Client: This site mixes greasy leucine, tryptophan and phenylalanine side chains with charged and polar ones, mostly along helices. How can a binder cover the former without burying the latter unpartnered?

Consultant: That is the problem posed by this Streptomyces MDMPI C-terminal domain-containing protein. Every structure and binding change we discuss is computed, with none measured.

Client: The target sequence is: MSSAPPDVECWHFLPAPSPLAFWARRQAHETAVHRADAESAHGTAPEELAAAVPRDFAADGVDELLLAFHARAKSKVRTETPRVLRVRATDTDDAVWTVRLSPEPPVAERGGTRDADCEVTGPVAQLYLALWNRLPFPAVTGDTALADLWREKSAIVLS

The starting design, a 78-residue minibinder, is: MTRRNLRAILAFIAESLLALSRSATDPRDRRFYLRSYRRLKRIIRRIERARSDREYAEALRSLMRALWAIDLFLEERQ

The predicted pose of the binder on its target:
């Protein structure tokens, strides 16, 4: 069982951000990744998998994954010493994330910094699926072991 | 999250379910994917047509129940 639904009483709130909206967003990205899994099982090529994901949906997916999902205490993506991973989309405006890694849960923000230890770059749909461990990262510069660590330590629940 | 952004997310999920229904070999899976696709399409219309915060909240509750059922089904097939 993945997670319990939010308390029913919360569902009467106005359409401003709500627990329901956050869980629907999370569920949408889980379903999109499962779709990629199903298409891959039928032999769909990696570039076709990424092409099926609209850019604004993928950008939202990277945002949700880095700023919300992995910010939780449950995230296994940790480093013994401070490290900085930058994720940069090449085809989408304002799609740059900087992730600070440490023994504590990751802390991500929109925007870049000159001092990243590792940067992964490419089309945002490919970055999205790569961060979910379904495709390789398009391009990695700097300390490539940090990108490998992400793939090893990320704990993505497949539905 | 704006209604426009939510609609775009849900439309992509609905199309994904339709694609899964076309590739599924098990009739029960095919039926579930088709029912879920139709269910999400109806919820998307409710979200678009909601004229009050109460109607919008009710559409969101239906959405969460649908997504949770879809997730449970997909997990069972893992």

Swaps are always in the binder, and each round is compared with the baseline, the best design so far. I'm tempted to drop Tyr56→Val + Trp68→Tyr + Glu75→Gln from the panel. Would that mean missing a better binder?

Consultant: No, drop it; predicted binding declines. In helix 3, Tyr56 originally rests against target Pro15, Glu75 grazes target Ser159, and Trp68 has no consistent partner. The variant cannot be placed reliably, so the cause is unclear.

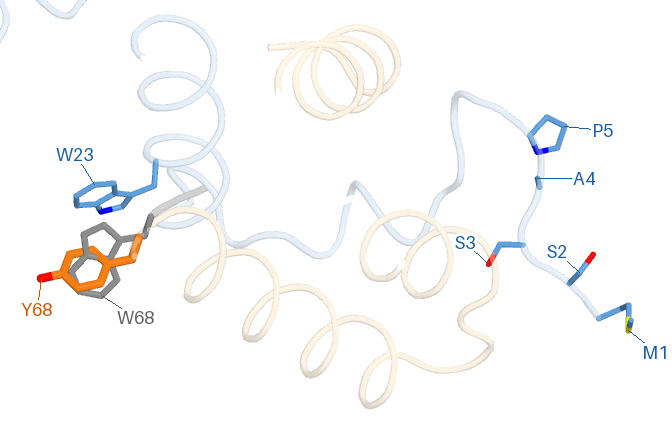
Trp68→Tyr with target Met1 to Pro5 and Trp23; in close-ups, old side chains are gray, new ones orange and target residues blue. Dashes in these pictures mark polar contacts in a single prediction; the text follows the consensus of the predictions, so the two can differ.

Client: Is Ile70→Val likely to make the binder stickier toward the target?

Consultant: No, likely less sticky. Ile70, in helix 3, only brushes target Thr31, and the valine variant has no dependable docking position. So faint a contact hardly explains the decline.

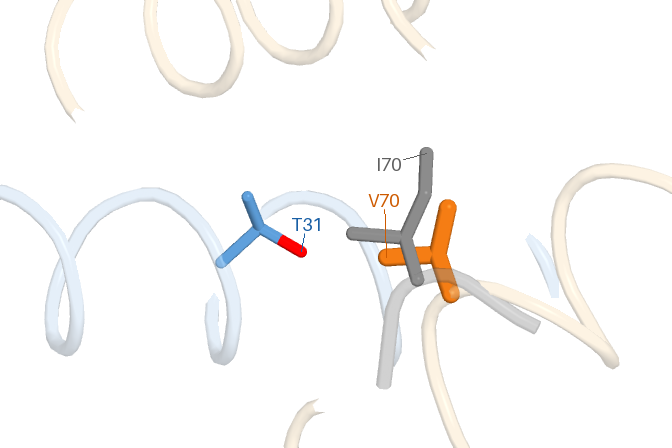
Ile70→Val with target Thr31.

Client: Does Phe12→Val + Leu20→Met + Leu67→Gln reduce binding?

Consultant: Yes, a reduction is predicted. Phe12 lies against target Ala32, Val53, Pro54 and Phe57, Leu20 skims target Ala38, and Leu67 meets target Ala24 and Gln27. Losing nonpolar surface may hurt, but the new placement is too uncertain to tell.

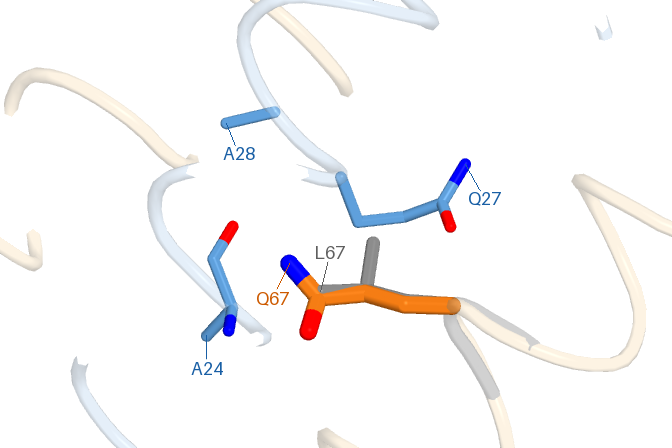
Leu67→Gln, laid onto the earlier pose, with target Ala24, Gln27 and Ala28.

Client: Does Phe12→Ile + Ser16→Asn impair binding?

Consultant: No, it greatly improves predicted binding and becomes the baseline. Both positions are in helix 1, and the binder shifts. Ile12 keeps only target Phe57. Where Ser16 hydrogen-bonds to target Arg35, Asn16 also bonds to target Thr31 and the backbone of Ala28. Its longer amide, both donor and acceptor, plausibly suits this polar patch, though neither swap is tested alone.

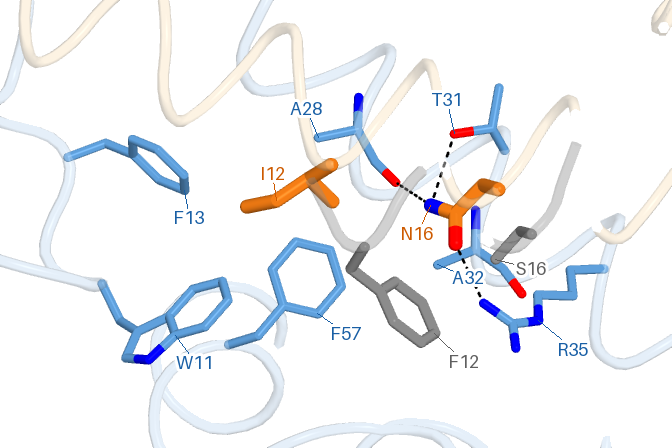
Phe12→Ile + Ser16→Asn with target Ala28, Thr31, Ala32, Arg35 and Phe57.

Client: What is the expected outcome of Met1→Gly + Asn16→Thr?

Consultant: Probably diminished binding. The binder docks differently: position 1 leaves target Ala21 and just grazes Ser159, while Thr16 lands against target Leu20. The hydrogen bonds of Asn16 are gone, which may be the cost.

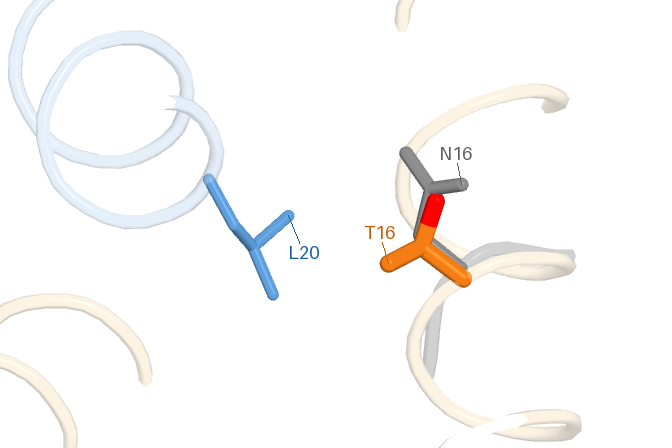
Asn16→Thr, with the old binder laid onto the new pose, beside target Leu20.

Client: Would dropping Ser23→Leu mean missing a better binder?

Consultant: Yes, keep it; it is predicted to bind better and becomes the baseline. Ser23, in helix 1, touches target Ala38 and bonds through its backbone to target His42. Leucine retains both and adds side-chain contact with target Glu39 and His42. It probably covers the carbon-rich parts of these residues, which serine is too small to do.

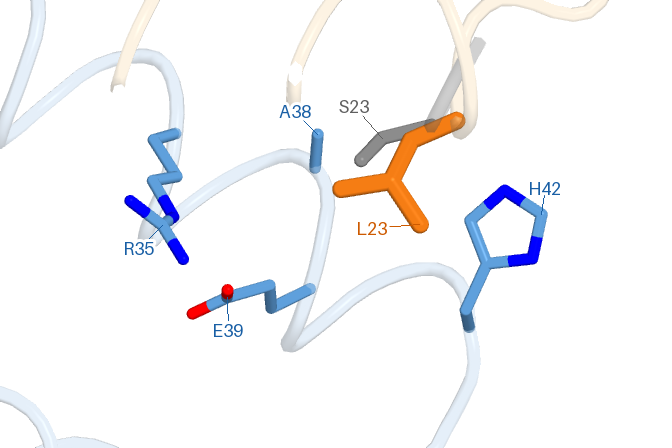
Ser23→Leu with target Arg35, Ala38, Glu39 and His42.

Client: Is Ala8→Tyr likely to make the binder stickier?

Consultant: No, likely unchanged, so the baseline stays. Ala8, in helix 1, has no regular partner, while tyrosine hydrogen-bonds to target Asp56. An exposed bond may gain little over bonding to water.

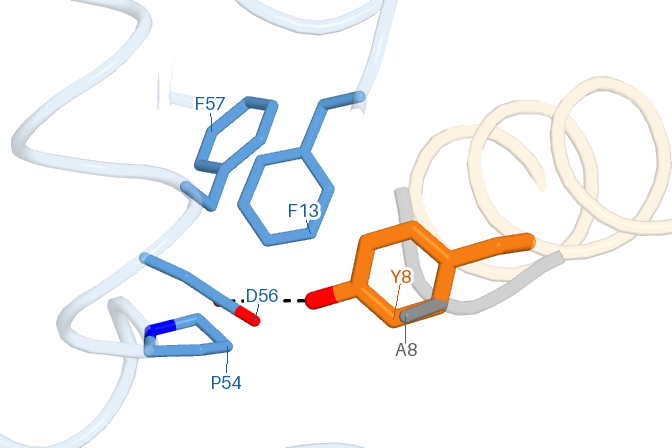
Ala8→Tyr with target Pro54, Asp56 and Phe57.

Client: Does Asn16→Arg + Leu23→Asn reduce binding?

Consultant: Yes, sharply, in the prediction. The binder docks elsewhere, with Arg16 against target Leu20 and Asn23 without a lasting contact. A long positive side chain probably fits poorly beside target Arg35, and the leucine's cover of target Ala38, Glu39 and His42 disappears too.

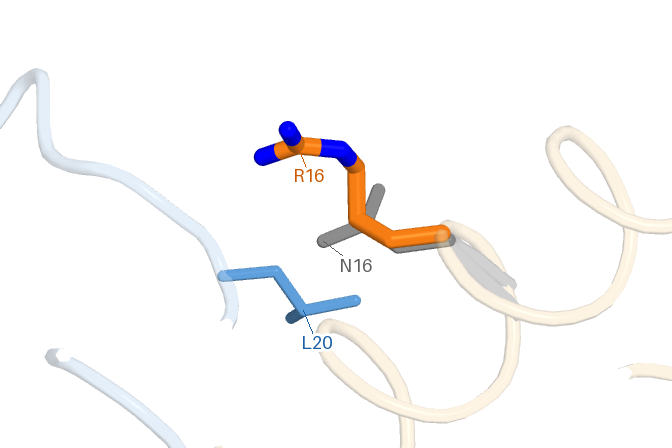
Asn16→Arg, with the old binder laid onto the new pose, beside target Leu20.

Client: Does Ile13→Pro + Asn16→Ser + Gln78→Arg impair binding?

Consultant: Yes, predicted binding is badly impaired. Position 13 trades target Gln27 for Thr31, and Ser16 touches target Thr31 and Arg35 without the asparagine's hydrogen bonds. Proline lacks a backbone NH and may also distort helix 1. A new salt bridge from terminal Arg78 to target Glu30 does not compensate.

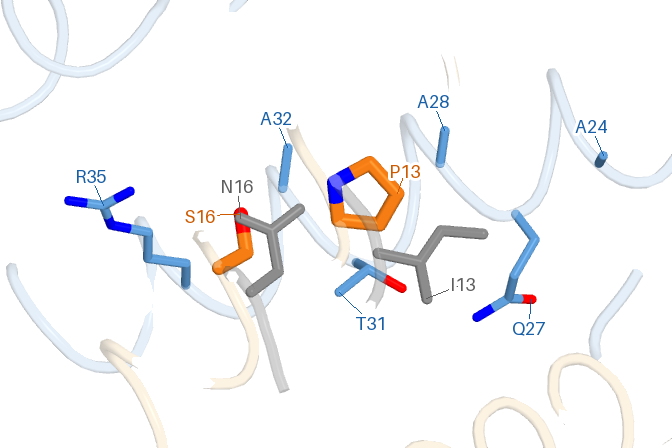
Asn16→Ser + Ile13→Pro with target Gln27, Ala28, Thr31 and Arg35.

Client: What is the expected outcome of Leu67→Glu?

Consultant: Probably unchanged binding, so the baseline stands. Leu67, in helix 3, lies across target Trp23, Ala24 and Gln27, while glutamate keeps only Trp23. Binder Ile70 picks up target Gln27, perhaps offsetting the loss.

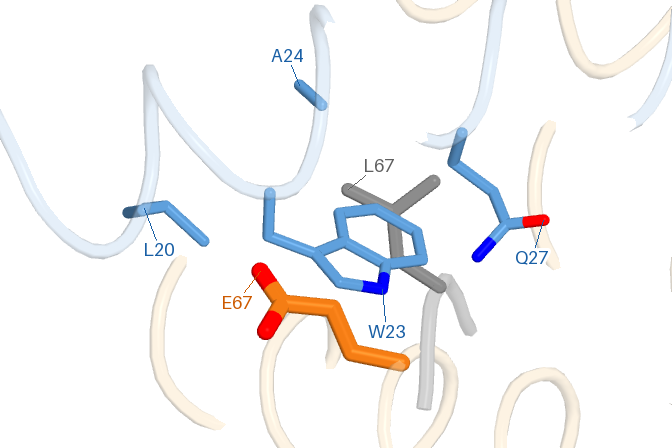
Leu67→Glu with target Trp23, Ala24 and Gln27.

Client: If I drop Asn16→Ser + Asp71→Gly, do I miss a better binder?

Consultant: No, drop it; predicted binding falls steeply. The binder shifts, and Ser16 moves to target Leu20, away from Thr31 and Arg35. Gly71 loses the aspartate's contact with target Trp23 and hydrogen bond to Gln27, and glycine may loosen helix 3. Either swap could be responsible.

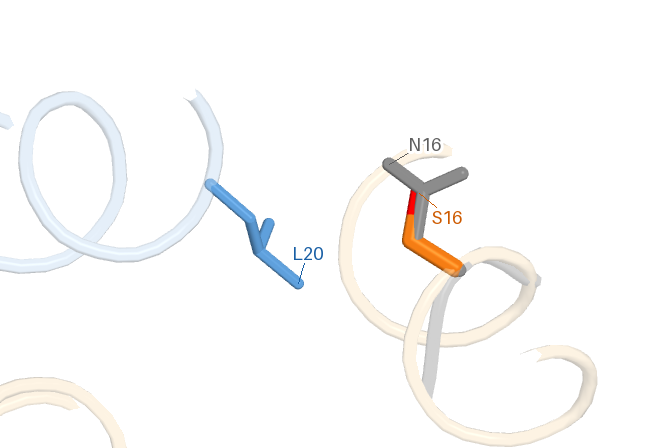
Asn16→Ser, with the old binder laid onto the new pose, beside target Leu20.

Client: Is Ala8→Tyr + Ile13→Met + Met64→Lys likely to make the binder stickier?

Consultant: Yes, likely stickier, and it becomes the baseline. With a shift in position, Tyr8 lies against target Asp56 and Phe57, bonding to the latter's backbone. Flexible Met13 adds target Thr31 to the isoleucine's Gln27 and Ala28, while Asn16 lets go of Thr31. Position 64 moves from target Val8 and Trp11 to Leu20, which suits lysine's carbon stem. Tyr8 alone makes no predicted difference, so the gain seems to need at least one of the other swaps.

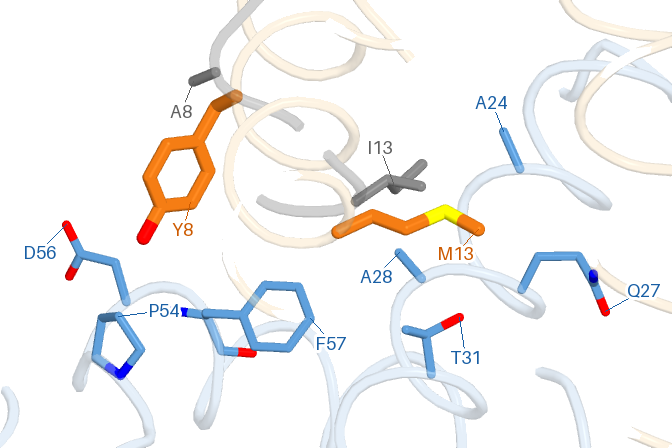
Ile13→Met + Ala8→Tyr with target Gln27, Ala28, Thr31, Asp56 and Phe57.

Client: Does Leu67→Phe + Leu74→Gln reduce binding?

Consultant: No, predicted binding holds, and so does the baseline. Phe67 extends the leucine's footprint to target Leu20 but loses a backbone bond to target Gln27. Gln74 only skims target His34, where leucine sits snugly. Gains and losses may cancel.

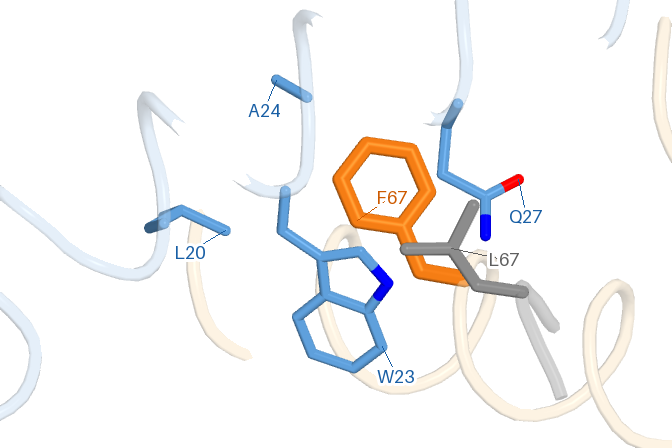
Leu67→Phe with target Leu20, Trp23, Ala24 and Gln27.

Client: Does Asp53→Met impair binding?

Consultant: No, modelled binding is left intact, and the baseline remains. Asp53, early in helix 3, grazes target Glu9 and Cys10, while methionine reaches target Phe13. That nonpolar pairing seems too peripheral to matter.

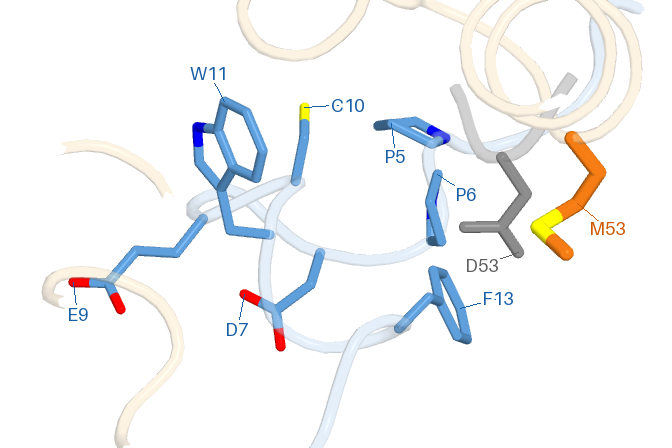
Asp53→Met with target Glu9, Cys10 and Phe13.

Client: What is the expected outcome of Arg3→His + Tyr8→Gln + Asn16→Asp?

Consultant: Probably unchanged binding, so none is carried forward. The binder shifts, position 3 stays unengaged, and Gln8 gives up target Asp56 and Phe57. Asp16, shaped like asparagine, stays against target Ala32 and turns the hydrogen bond with Arg35 into a salt bridge, possibly balancing that loss.

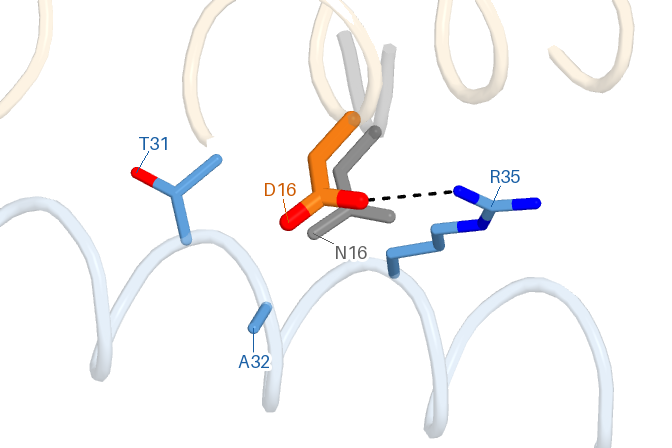
Asn16→Asp with target Thr31, Ala32 and Arg35.

Client: Would leaving out Leu6→Ile + Met13→Gln cost me a better binder?

Consultant: No, it is predicted to bind about the same, so the baseline stays. Leu6 brushes target Ala24, whereas Ile6 meets target Phe13, Leu14 and Arg25. Gln13 hydrogen-bonds to target Gln27 and Thr31, which methionine merely touches. Those bonds may only repay the cost of stripping water from the amide.

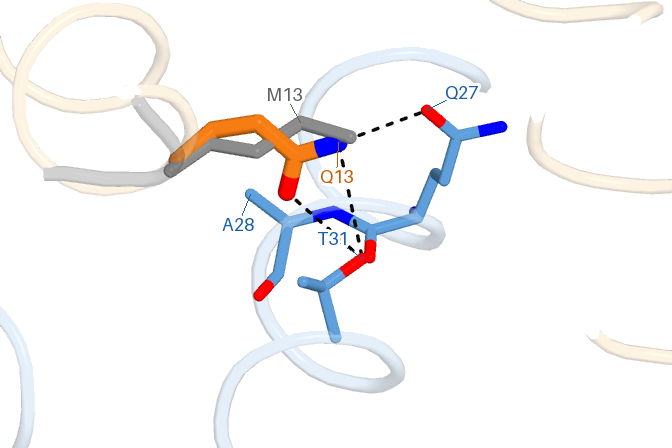
Met13→Gln with target Gln27, Ala28 and Thr31.

Client: Is Tyr33→Arg likely to make the binder stickier?

Consultant: No, likely unchanged, and we keep the baseline. Tyr33, in helix 2, hydrogen-bonds to target His34, while arginine finds no stable partner. That bond appears dispensable.

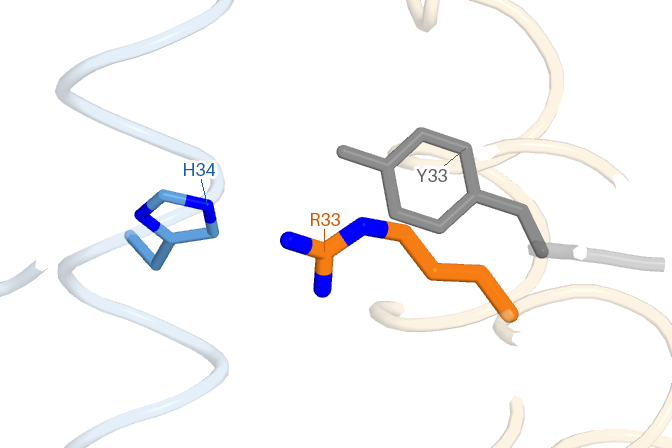
Tyr33→Arg with target His34.

Client: Does Leu74→Phe reduce binding?

Consultant: No, predicted binding holds, leaving the baseline in place. Either side chain rests against target His34 from late in helix 3, and the larger ring finds nothing extra.

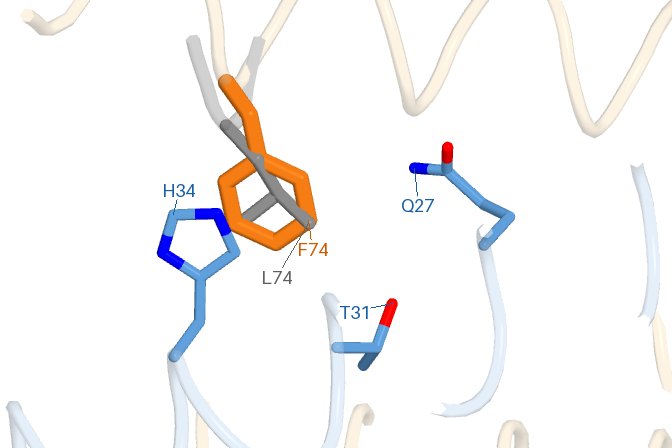
Leu74→Phe with target Gln27, Thr31 and His34.

Client: Does Met13→Tyr impair binding?

Consultant: No, modelled binding is intact, and the baseline stands. Tyrosine covers target Gln27, Ala28 and Thr31 as methionine does, adding a hydrogen bond to Gln27, while binder Leu74 loses target His34. This spot seems to accept varied chemistry.

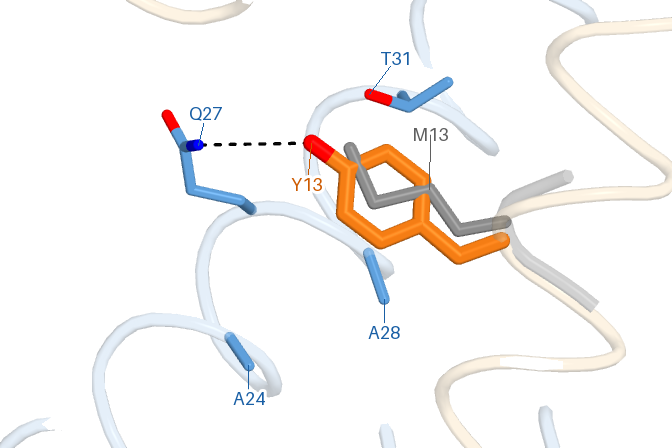
Met13→Tyr with target Ala24, Gln27, Ala28 and Thr31.

Client: Which design comes out best?

Consultant: The one carrying Ala8→Tyr + Phe12→Ile + Ile13→Met + Ser16→Asn + Ser23→Leu + Met64→Lys. It is predicted to bind far better than the start, with a confidently modelled interface. Its sequence is: MTRRNLRYILAIMAENLLALSRLATDPRDRRFYLRSYRRLKRIIRRIERARSDREYAEALRSLKRALWAIDLFLEERQ

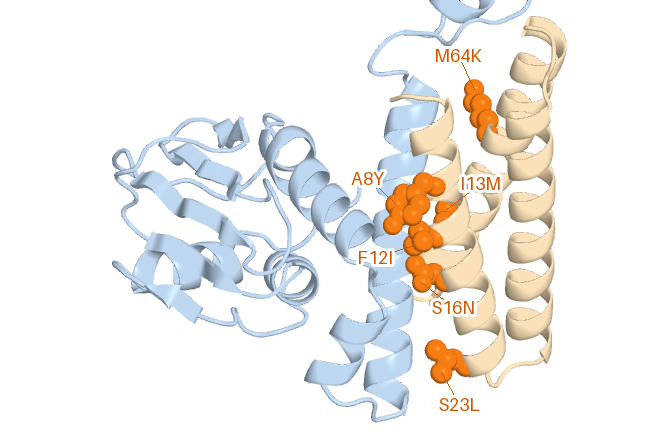
The final complex, with the target pale blue, the binder pale orange and side chains that differ from the start as orange spheres.

Client: So what does this target want from a binder?

Consultant: The predictions favor a binder whose helix 1 lies along the target from Gln27 to His42. Binder position 16 appears to want a compact partner for target Arg35, either asparagine or possibly aspartate, though it never changes alone. Leucine at 23, covering target Ala38, Glu39 and His42, is the one swap predicted to help by itself. Tyr8, Ile9 and Ile12 supply nonpolar surface around target Phe57, and position 13 accepts methionine, glutamine or tyrosine over target Ala28 and Thr31.

In helix 3, Leu60, Leu63 and the stem of Lys64 cover target Leu20, while Leu67 and Trp68 meet target Trp23. Positions 33, 53, 67 and 74 tolerate change without predicted gain.

The predictions discourage trimming Ile70 to valine and, less certainly because those swaps come in groups, serine, threonine or arginine at 16, asparagine at 23, and proline or glycine within the contacting helices. An added hydrogen bond or salt bridge is not enough to expect tighter binding.